# Substitutions in a nanobody designed against a YdhG-like protein

The target is a YdhG-like domain-containing protein from the Terrabacteria group.

Target sequence: MFRYNADATAYIESRVSPQREICQALRELILGNFQHMVEEYKWRYPAYYYQRRRICLIGGFKHHANIELFYGAHLKDSKGQIAGLGKHTRHIKFTSLKEIDAPYLVDLVQQSITLSQTNPRR

Starting nanobody, numbered sequentially along the chain: QVQLVESGGGLVQAGDSLRLSCAASGRTSNLKAMAWFRQAPGKEREFVAAISLSDGYTYYADSVRGRFTISKDNAKNTVNLRMNSLKSEDTAIYYCAANNMPSYEFFTRENLYLYWGQGTQVTVSS

Co-folded model of the target and the binder:
């Protein structure tokens, strides 16, 4: 069983479809593929930490869901789906479950973990 | 890192039965679901059947419900697909897939599966 944060669960379950399902899929991809990832509830969103360093968060909004990547500006983006103008933090938007590419996202999270271990001040 | 290997494909006649197997190896302890998808010539890959590795819950595409049975052998990390009453429209390459996602609502979504076998051909002649 995944180590779900209770507030993150309440947040996700309160979203409307399809954002609820998108957020649940993202949460399962993050926790299922990264054994030591910790789910927290920060800034009113589910947030994910690896060895006490923030990696990403997820959110469900009126017309889409996001994964926010704290190292997003520094990732090798094989599909070019990372968007935003932040110096470090970038995002990917989803409007449906079929837009989730599991191997692609797992790779971006792995890269984020690696950067967090070699550049801890970010 | 999970490797999936399918076996059991072949040429059969309509009405026959066939059993496919999918063996998982590597870091399999985190797997939560295993599924079969198939792709007929000129068609998109489609969901066939899935099973939860934690509680054995199964789900089937409408086109195969009642004819196909998915089952698991957790001791061998093997999932089987018994296909009865085969029809020509069942002709396809059958792929085994797996993921680490426990929720049943994601079983049919091929884009959520990280691990895939190379596929095994099933051909049903009239």
């Amino acid at each position: 069983m995944f180590r779900y944060n209770a507030d993150a669960t309440a947040y996700i379950e309160s979203r409307v479809s399809p954002q609820r399902e998108i957020c649940q899929a993202l949460r399962e991809l993050i926790l299922g593929n990264f054994q030591h990832m910790v789910e927290e509830y920060k800034w009113r969103y589910p947030a994910y930490y690896y060895q006490r360093r923030r990696i990403c968060l997820i959110g469900g909004f009126k017309h889409h869901a996001n994964i926010e990547l704290f190292y997003g500006a520094h990732l090798k983006d094989s599909k070019g789906q990372i968007a935003g103008l932040g110096k470090h933090t970038r995002h990917i938007k989803f409007t449906s479950l079929k837009e989730i590419d599991a191997p692609y996202l797992v790779d971006l999270v792995q890269q984020s973990i690696t950067l967090s271990q070699t550049n801890p001040r970010r | 890192q999970v490797q999936l290997v399918e076996s059991g494909g072949g040429l059969v006649q309509a009405g026959d039965s066939l059993r496919l197997s999918c063996a998982a190896s590597g870091r399999t302890s985190n797997l939560k679901a295993m599924a079969w998808f198939r792709q007929a010539p000129g068609k998109e890959r489609e969901f066939v059947a899935a099973i939860s590795l934690s509680d054995g819950y199964t789900y089937y595409a409408d086109s195969v419900r009642g004819r196909f049975t998915i089952s698991k052998d957790n001791a061998k990390n093997t999932v089987n697909l018994r296909m009865n009453s085969l029809k020509s429209e069942d002709t396809a390459i059958y792929y085994c897939a797996a993921n680490n996602m426990p929720s049943y609502e994601f079983f049919t979504r091929e884009n959520l599966y990280l691990y895939w076998g190379q596929g095994t051909q099933v051909t049903v002649s009239s």

All structures here are computed, and each effect comes from comparing predicted interfaces rather than from measurement.

## 1. Pro102Val

Pro102Val, in the binder's CDR3, is predicted to stabilize the complex greatly. The proline rests against target Phe2 and Glu28. Valine keeps the contact with Phe2 and, in place of the packing against Glu28, forms a backbone hydrogen bond to it.

Proline has no backbone NH, so replacing it frees a donor beside an acidic side chain, which probably accounts for much of the gain. This mutant becomes the incumbent, the best design so far and the basis for the next substitution.

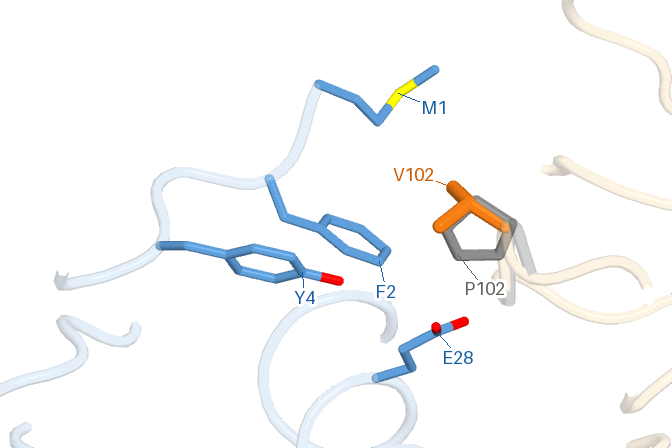
Pro102Val near target Met1, Phe2, Tyr4 and Glu28, with the old side chain in gray, the new one in orange and target residues in blue. Here and below, any dashes link polar atoms that lie close in one sampled model; the text goes by what most predictions agree on, which may be fewer bonds.

## 2. Leu114Met

With Leu114Met, also in CDR3, the modelled interaction gets stronger. Leucine lies against Ala102 and Val106 on a target helix, and methionine keeps both contacts while also reaching target Pro103. Its longer, unbranched side chain seems able to cover more of this nonpolar surface. Met114 is carried forward alongside Val102.

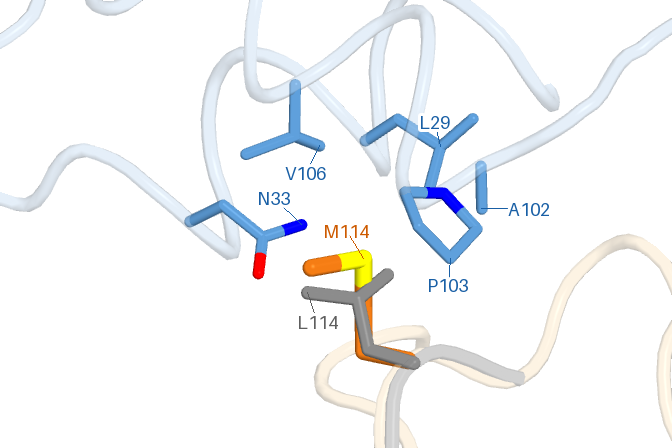
Leu114Met with target Leu29, Asn33, Ala102, Pro103 and Val106.

## 3. Asn30Ser

Asn30Ser, in CDR1, is predicted to be neutral. The asparagine sits against Gln35 in a target loop, whereas the shorter serine only grazes target Gly32. Since giving up Gln35 has no clear cost, that contact probably contributes little. The incumbent keeps Asn30.

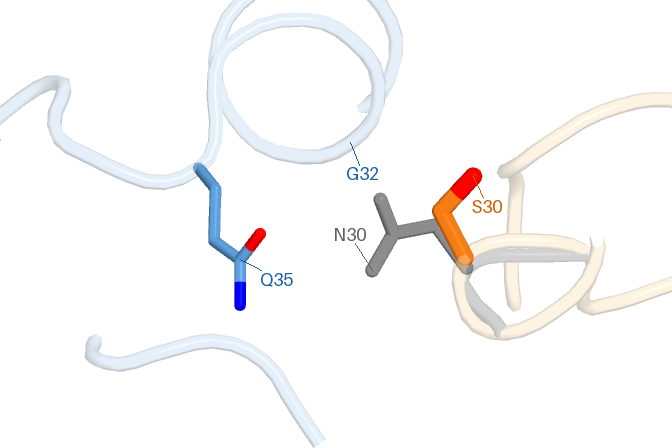
Asn30Ser beside target Gly32 and Gln35.

## 4. Thr108Val

The CDR3 mutant Thr108Val scores level with the incumbent. Neither side chain makes a consistent contact with the target. Exchanging a hydroxyl for a methyl preserves the shape while adding hydrophobicity, which presumably has nothing to act on here. Thr108 stays.

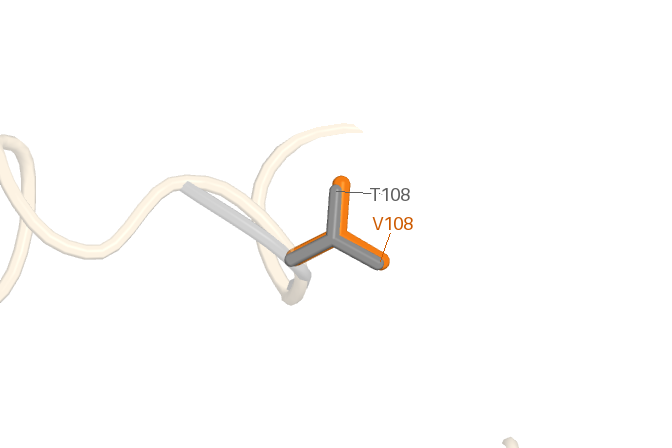
Thr108Val, with no target residue close enough to be drawn.

## 5. Glu105Arg

Reversing a CDR3 charge with Glu105Arg leaves predicted binding about the same. The binder's glutamate lies near target Glu21, placing two negative charges together. Arginine instead lies against Glu21 and forms a salt bridge with it.

This looks like an improvement, so the contacts do not explain the outcome. One possibility is that water screens the charges, making both the repulsion and the attraction weak. The substitution is not kept.

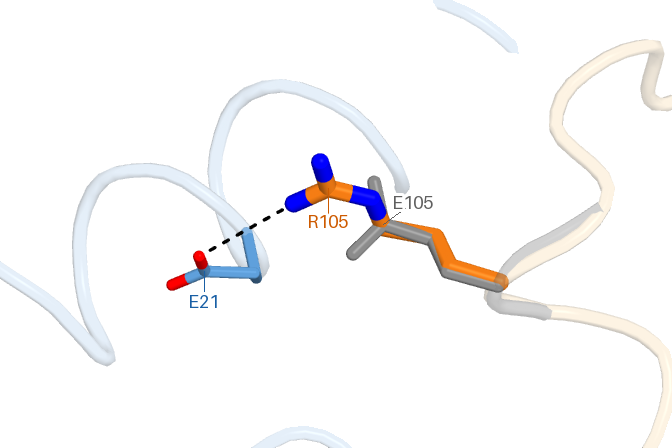
Glu105Arg next to target Glu21.

## 6. Val102Arg

Val102Arg is predicted to weaken binding. In the incumbent, the CDR3 valine contacts both Met1 and Phe2 at the target's N-terminus. Arginine retains Phe2 and the backbone hydrogen bond to target Glu28, but loses Met1. Binder Glu105 also ceases to lie close to target Glu21.

Because the hydrogen bond survives, the side chain is the likely cause: a long, charged group is a poorer partner than valine for methionine and phenylalanine. Val102 remains.

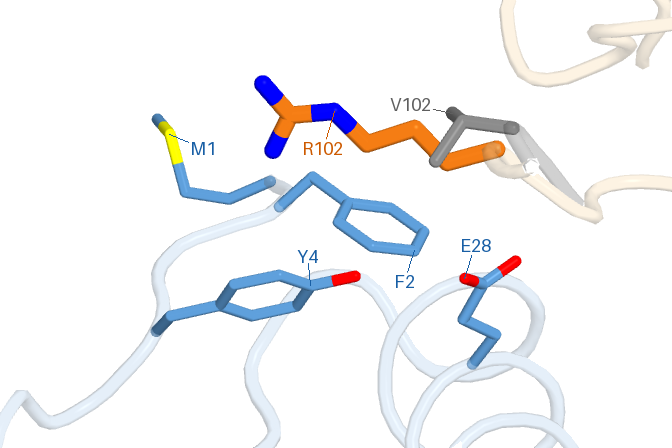
Val102Arg among target Met1, Phe2, Tyr4 and Glu28.

## 7. Arg109Tyr

The mutant carrying Arg109Tyr in CDR3 scores above the incumbent. The arginine makes only glancing contact with target Leu97 and Lys98, while tyrosine settles against both. An aromatic ring offers a broad face to the leucine and to the hydrocarbon part of the lysine, which plausibly explains the gain. Removing a positive charge near Lys98 may also help. Tyr109 joins Val102 and Met114 in the new incumbent.

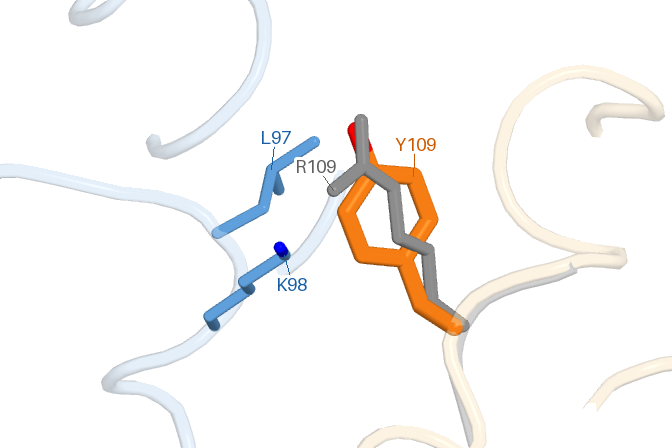
Arg109Tyr alongside target Leu97 and Lys98.

## 8. Phe106Ile

Phe106Ile is predicted to destabilize the complex. This CDR3 phenylalanine spans Gln24, Ala25 and Glu28 on one target helix and Leu97 on another. Isoleucine holds only Leu97, and binder Met101 loses its contact with target Leu29 as well.

Both side chains are hydrophobic, so the difference probably lies in size and shape. The compact, branched isoleucine appears unable to bridge the two helices. The incumbent keeps Phe106.

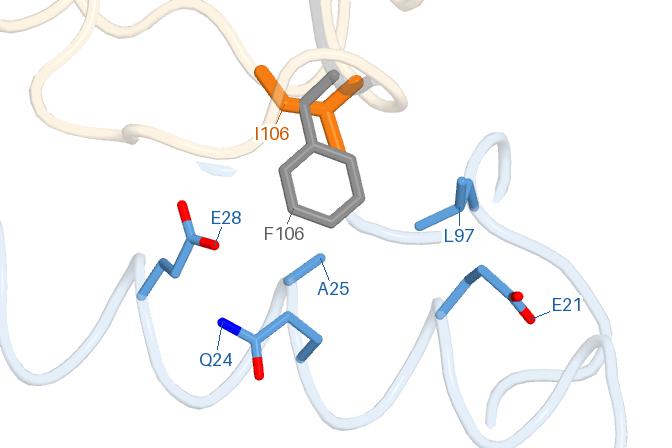
Phe106Ile with target Glu21, Gln24, Ala25, Glu28 and Leu97.

## 9. Tyr113Leu

The modelled interaction gets weaker with Tyr113Leu, in CDR3. Tyrosine only brushes target Ala102 and Pro103, and leucine retains just the faint contact with Pro103. Binder Glu105 again loses its proximity to target Glu21.

These small changes do not readily account for the result. The ring may help support the shape of CDR3, though that is conjecture. Tyr113 is retained.

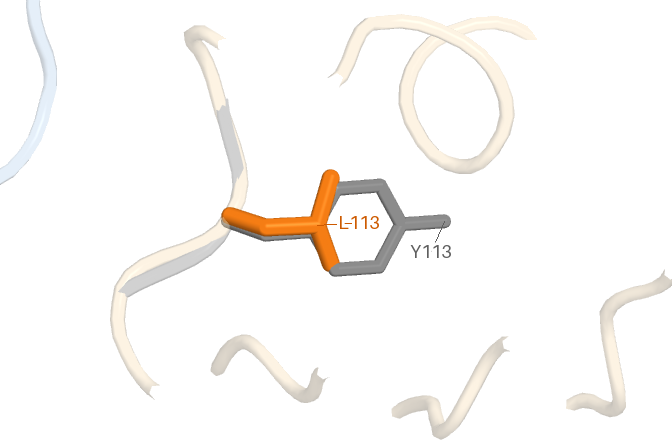
Tyr113Leu, shown without target residues because none is near enough.

## 10. Asn111Glu

Asn111Glu, in CDR3, is predicted to be strongly deleterious. The asparagine hydrogen-bonds to the backbone of target Leu97 and Ile100 and lies against target Lys98 and Ile100. Glutamate keeps the Lys98 contact and a backbone-to-backbone hydrogen bond with target Ala102, but loses the links to Leu97 and Ile100. Elsewhere, binder Asn100 loses its hydrogen bond to the backbone of target Gly32 and gains packing against target Asn33.

An asparagine amide can donate hydrogen bonds to backbone carbonyls, while a charged carboxylate can only accept them. The longer, acidic side chain is therefore probably mismatched here, even with a lysine nearby. Asn111 stays.

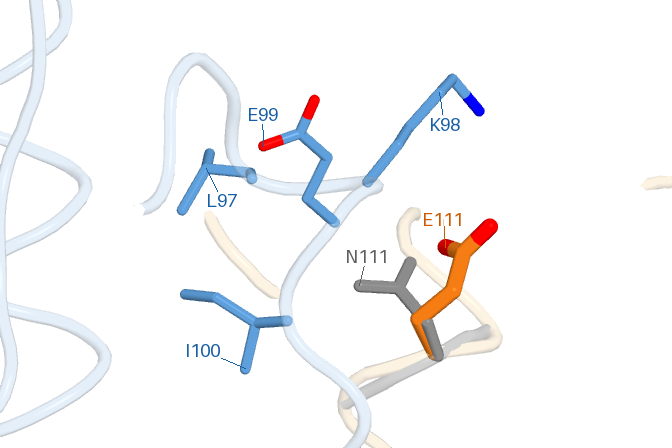
Asn111Glu beside target Leu97, Lys98, Glu99 and Ile100.

## 11. Phe106Leu

Phe106Leu scores below the incumbent. Leucine reaches target Ala25 and Leu97 but misses Gln24 and Glu28, which the ring also covers. As with isoleucine, binder Met101 loses contact with target Leu29. This suggests that the phenylalanine both covers the helix and helps its neighbour in CDR3 sit properly. The substitution is discarded.

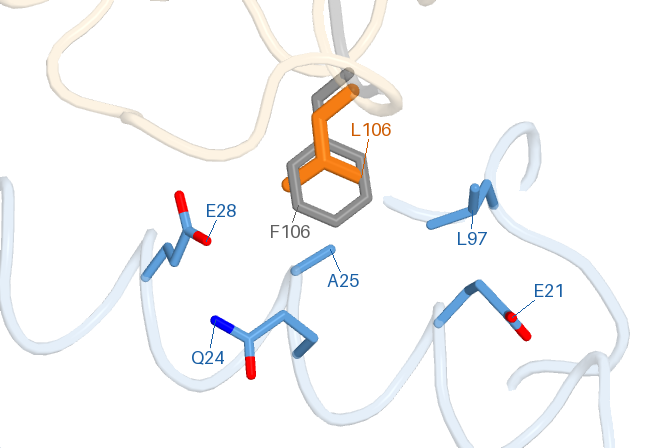
Phe106Leu with target Glu21, Gln24, Ala25, Glu28 and Leu97.

## 12. Phe106Gln

Phe106Gln is predicted to weaken binding substantially. Of the ring's partners on the target, glutamine keeps only Ala25, giving up Gln24, Glu28 and Leu97. Isoleucine and leucine both hold Leu97 and suffer less, which suggests that a nonpolar contact there matters. A polar amide gives up that packing and finds no hydrogen bond in return. The incumbent is unchanged.

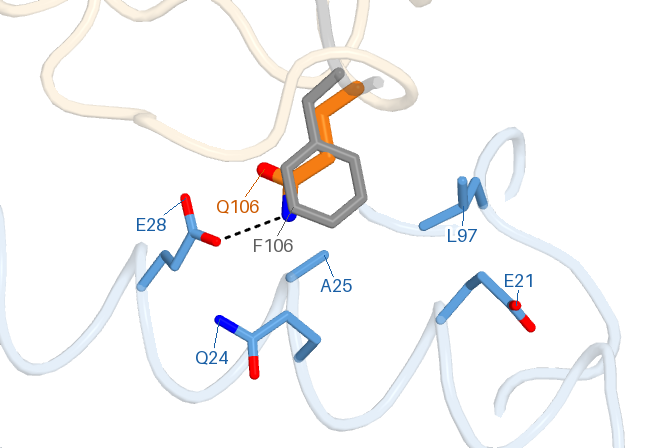
Phe106Gln amid target Glu21, Gln24, Ala25, Glu28 and Leu97.

## 13. Asn30Leu

Asn30Leu makes no clear difference to the modelled interaction. Where the CDR1 asparagine rests on target Gln35, leucine only skims Gln35 and Gly32. A small polar replacement and a hydrophobic one now give the same outcome, consistent with a position at the rim of the interface. Asn30 remains.

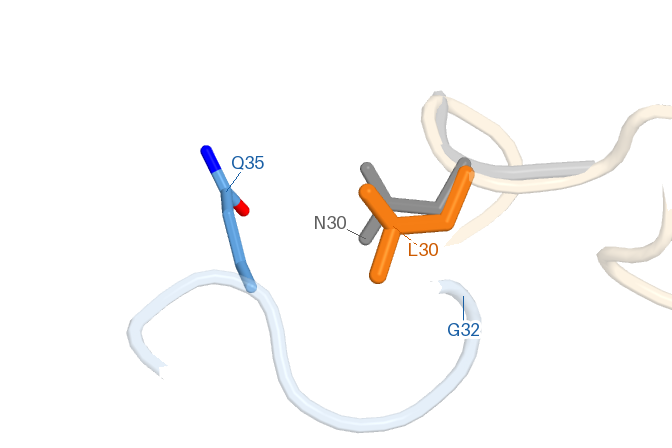
Asn30Leu near target Gly32 and Gln35.

## 14. Ser54Phe

In CDR2, Ser54Phe is predicted to be neutral. Serine hardly reaches target Met1, whereas phenylalanine lies against it, and binder Asn30 gains a hydrogen bond to target Gln35. The added contacts bring no evident benefit, perhaps because both involve peripheral parts of the target that may be mobile. The substitution is not carried forward.

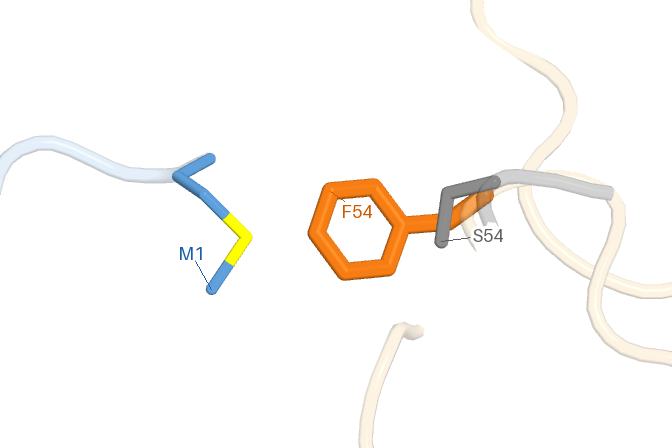
Ser54Phe next to target Met1.

## 15. Glu105Lys

Glu105Lys scores about the same as the incumbent. Lysine removes the like-charge pairing with target Glu21 but makes only slight contact with it. With glutamate, arginine and lysine all performing similarly, charge at this CDR3 position seems to matter little. Glu105 stays.

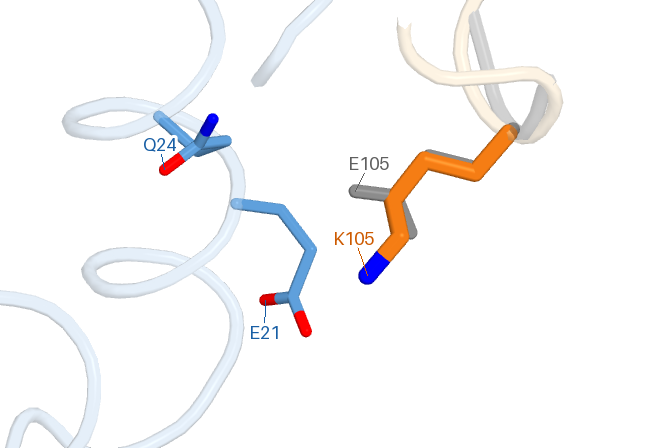
Glu105Lys with target Glu21 and Gln24.

## 16. Phe106Gly

A large destabilization of the complex is predicted for Phe106Gly. Without the ring, the contacts with target Gln24, Ala25 and Glu28 disappear, and only a trace of the Leu97 contact remains.

The effects spread along CDR3. Binder Asn100 loses its hydrogen bond to the backbone of target Gly32, binder Val102 leaves target Phe2, and binder Ser103 loses its backbone hydrogen bond to target Glu28. Binder Glu105 comes to rest against target Glu21, which does not compensate. The empty space and glycine's flexibility probably let the loop shift, so Phe106 is kept.

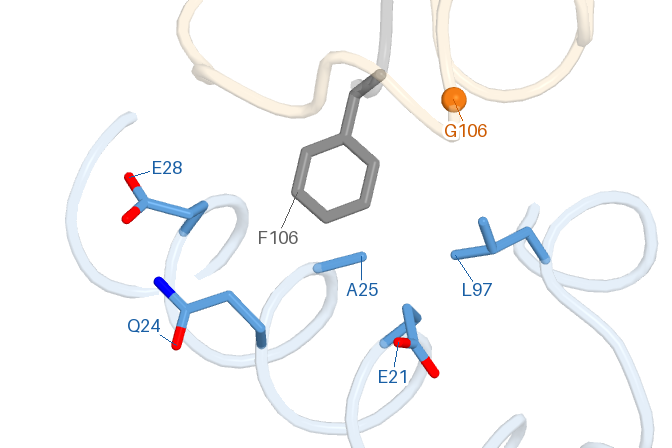
Phe106Gly with target Glu21, Gln24, Ala25, Glu28 and Leu97.

## 17. Ser54Thr

Predicted binding is essentially unchanged by Ser54Thr. The serine's marginal contact with target Met1 gives way to no consistent contact at all. Since neither more contact, with phenylalanine, nor less, with threonine, alters the outcome, this CDR2 position appears to contribute little. The incumbent keeps Ser54.

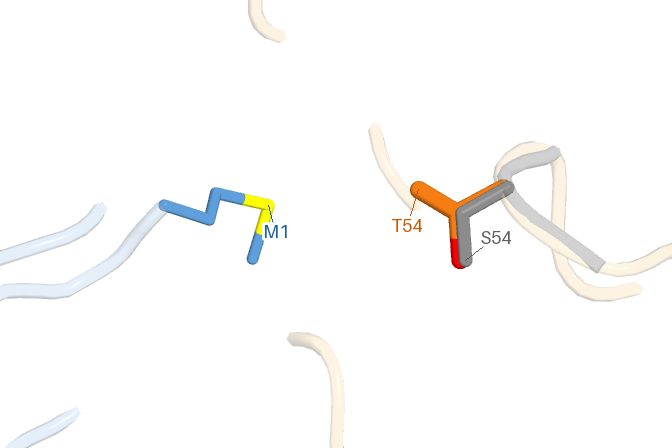
Ser54Thr near target Met1.

## 18. Val102Leu

Val102Leu scores on a par with the incumbent. Like valine, leucine contacts target Met1 and Phe2 and makes the backbone hydrogen bond to target Glu28. Binder Asn100 trades its hydrogen bond to the backbone of target Gly32 for packing against target Asn33.

Either aliphatic side chain seems to suit this position. The same trade at Asn100 accompanies Asn111Glu, so its harmlessness here suggests that the large loss in that mutant arises at position 111 itself. Val102 is retained.

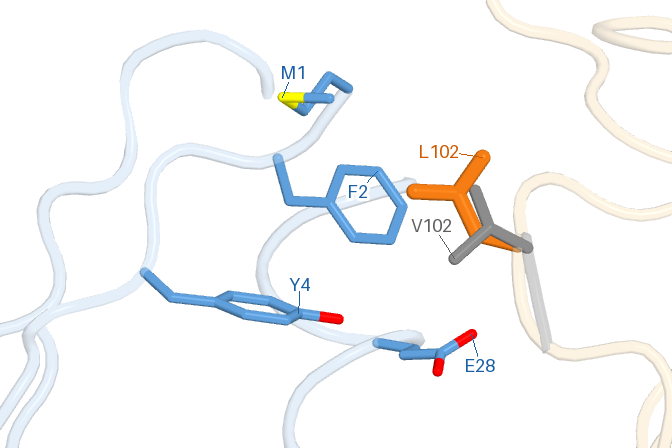
Val102Leu among target Met1, Phe2, Tyr4 and Glu28.

## The final design

The best design overall carries Pro102Val, Arg109Tyr and Leu114Met, all in CDR3. It scores far above the starting nanobody, and its interface is predicted with confidence.

Final sequence: QVQLVESGGGLVQAGDSLRLSCAASGRTSNLKAMAWFRQAPGKEREFVAAISLSDGYTYYADSVRGRFTISKDNAKNTVNLRMNSLKSEDTAIYYCAANNMVSYEFFTYENLYMYWGQGTQVTVSS

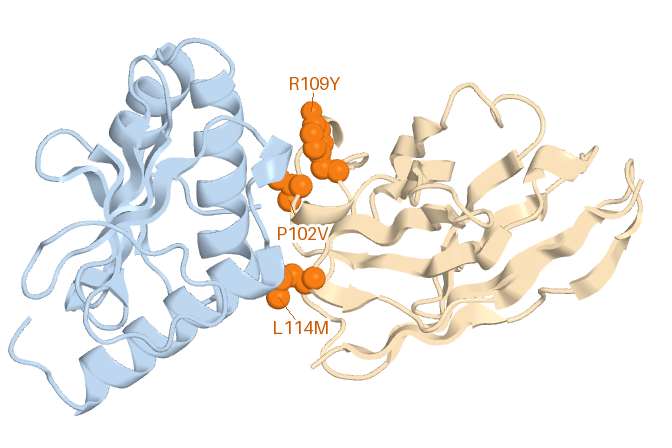
The whole final complex, with the target in pale blue, the binder in pale orange and the side chains that differ from the start as orange spheres.

## What this target wants from a binder

The predictions favor an interface carried by CDR3, with two residues that appear to anchor it. Binder Phe106 supplies a large aromatic ring between target Leu97 and the helix bearing Gln24, Ala25 and Glu28. Binder Asn111 supplies a short amide that hydrogen-bonds to the backbone of target Leu97 and Ile100.

Around these, the predictions favor valine or leucine at binder position 102, offering a backbone NH to target Glu28 and a nonpolar side chain to target Met1 and Phe2. They also favor tyrosine at binder position 109, against target Leu97 and Lys98, and methionine at binder position 114, across target Ala102, Pro103 and Val106. Binder Tyr113 is preferred to leucine despite its slight contact. Binder Asn100, Met101, Ser103 and Leu112 also meet the target, but their preferences are untested.

In the binder, the predictions argue against smaller or polar residues at 106, glutamate at 111, and proline or arginine at 102. Positions 30, 54, 105 and 108 tolerate the substitutions tried, and even an added salt bridge or aromatic contact in this group brings no predicted gain.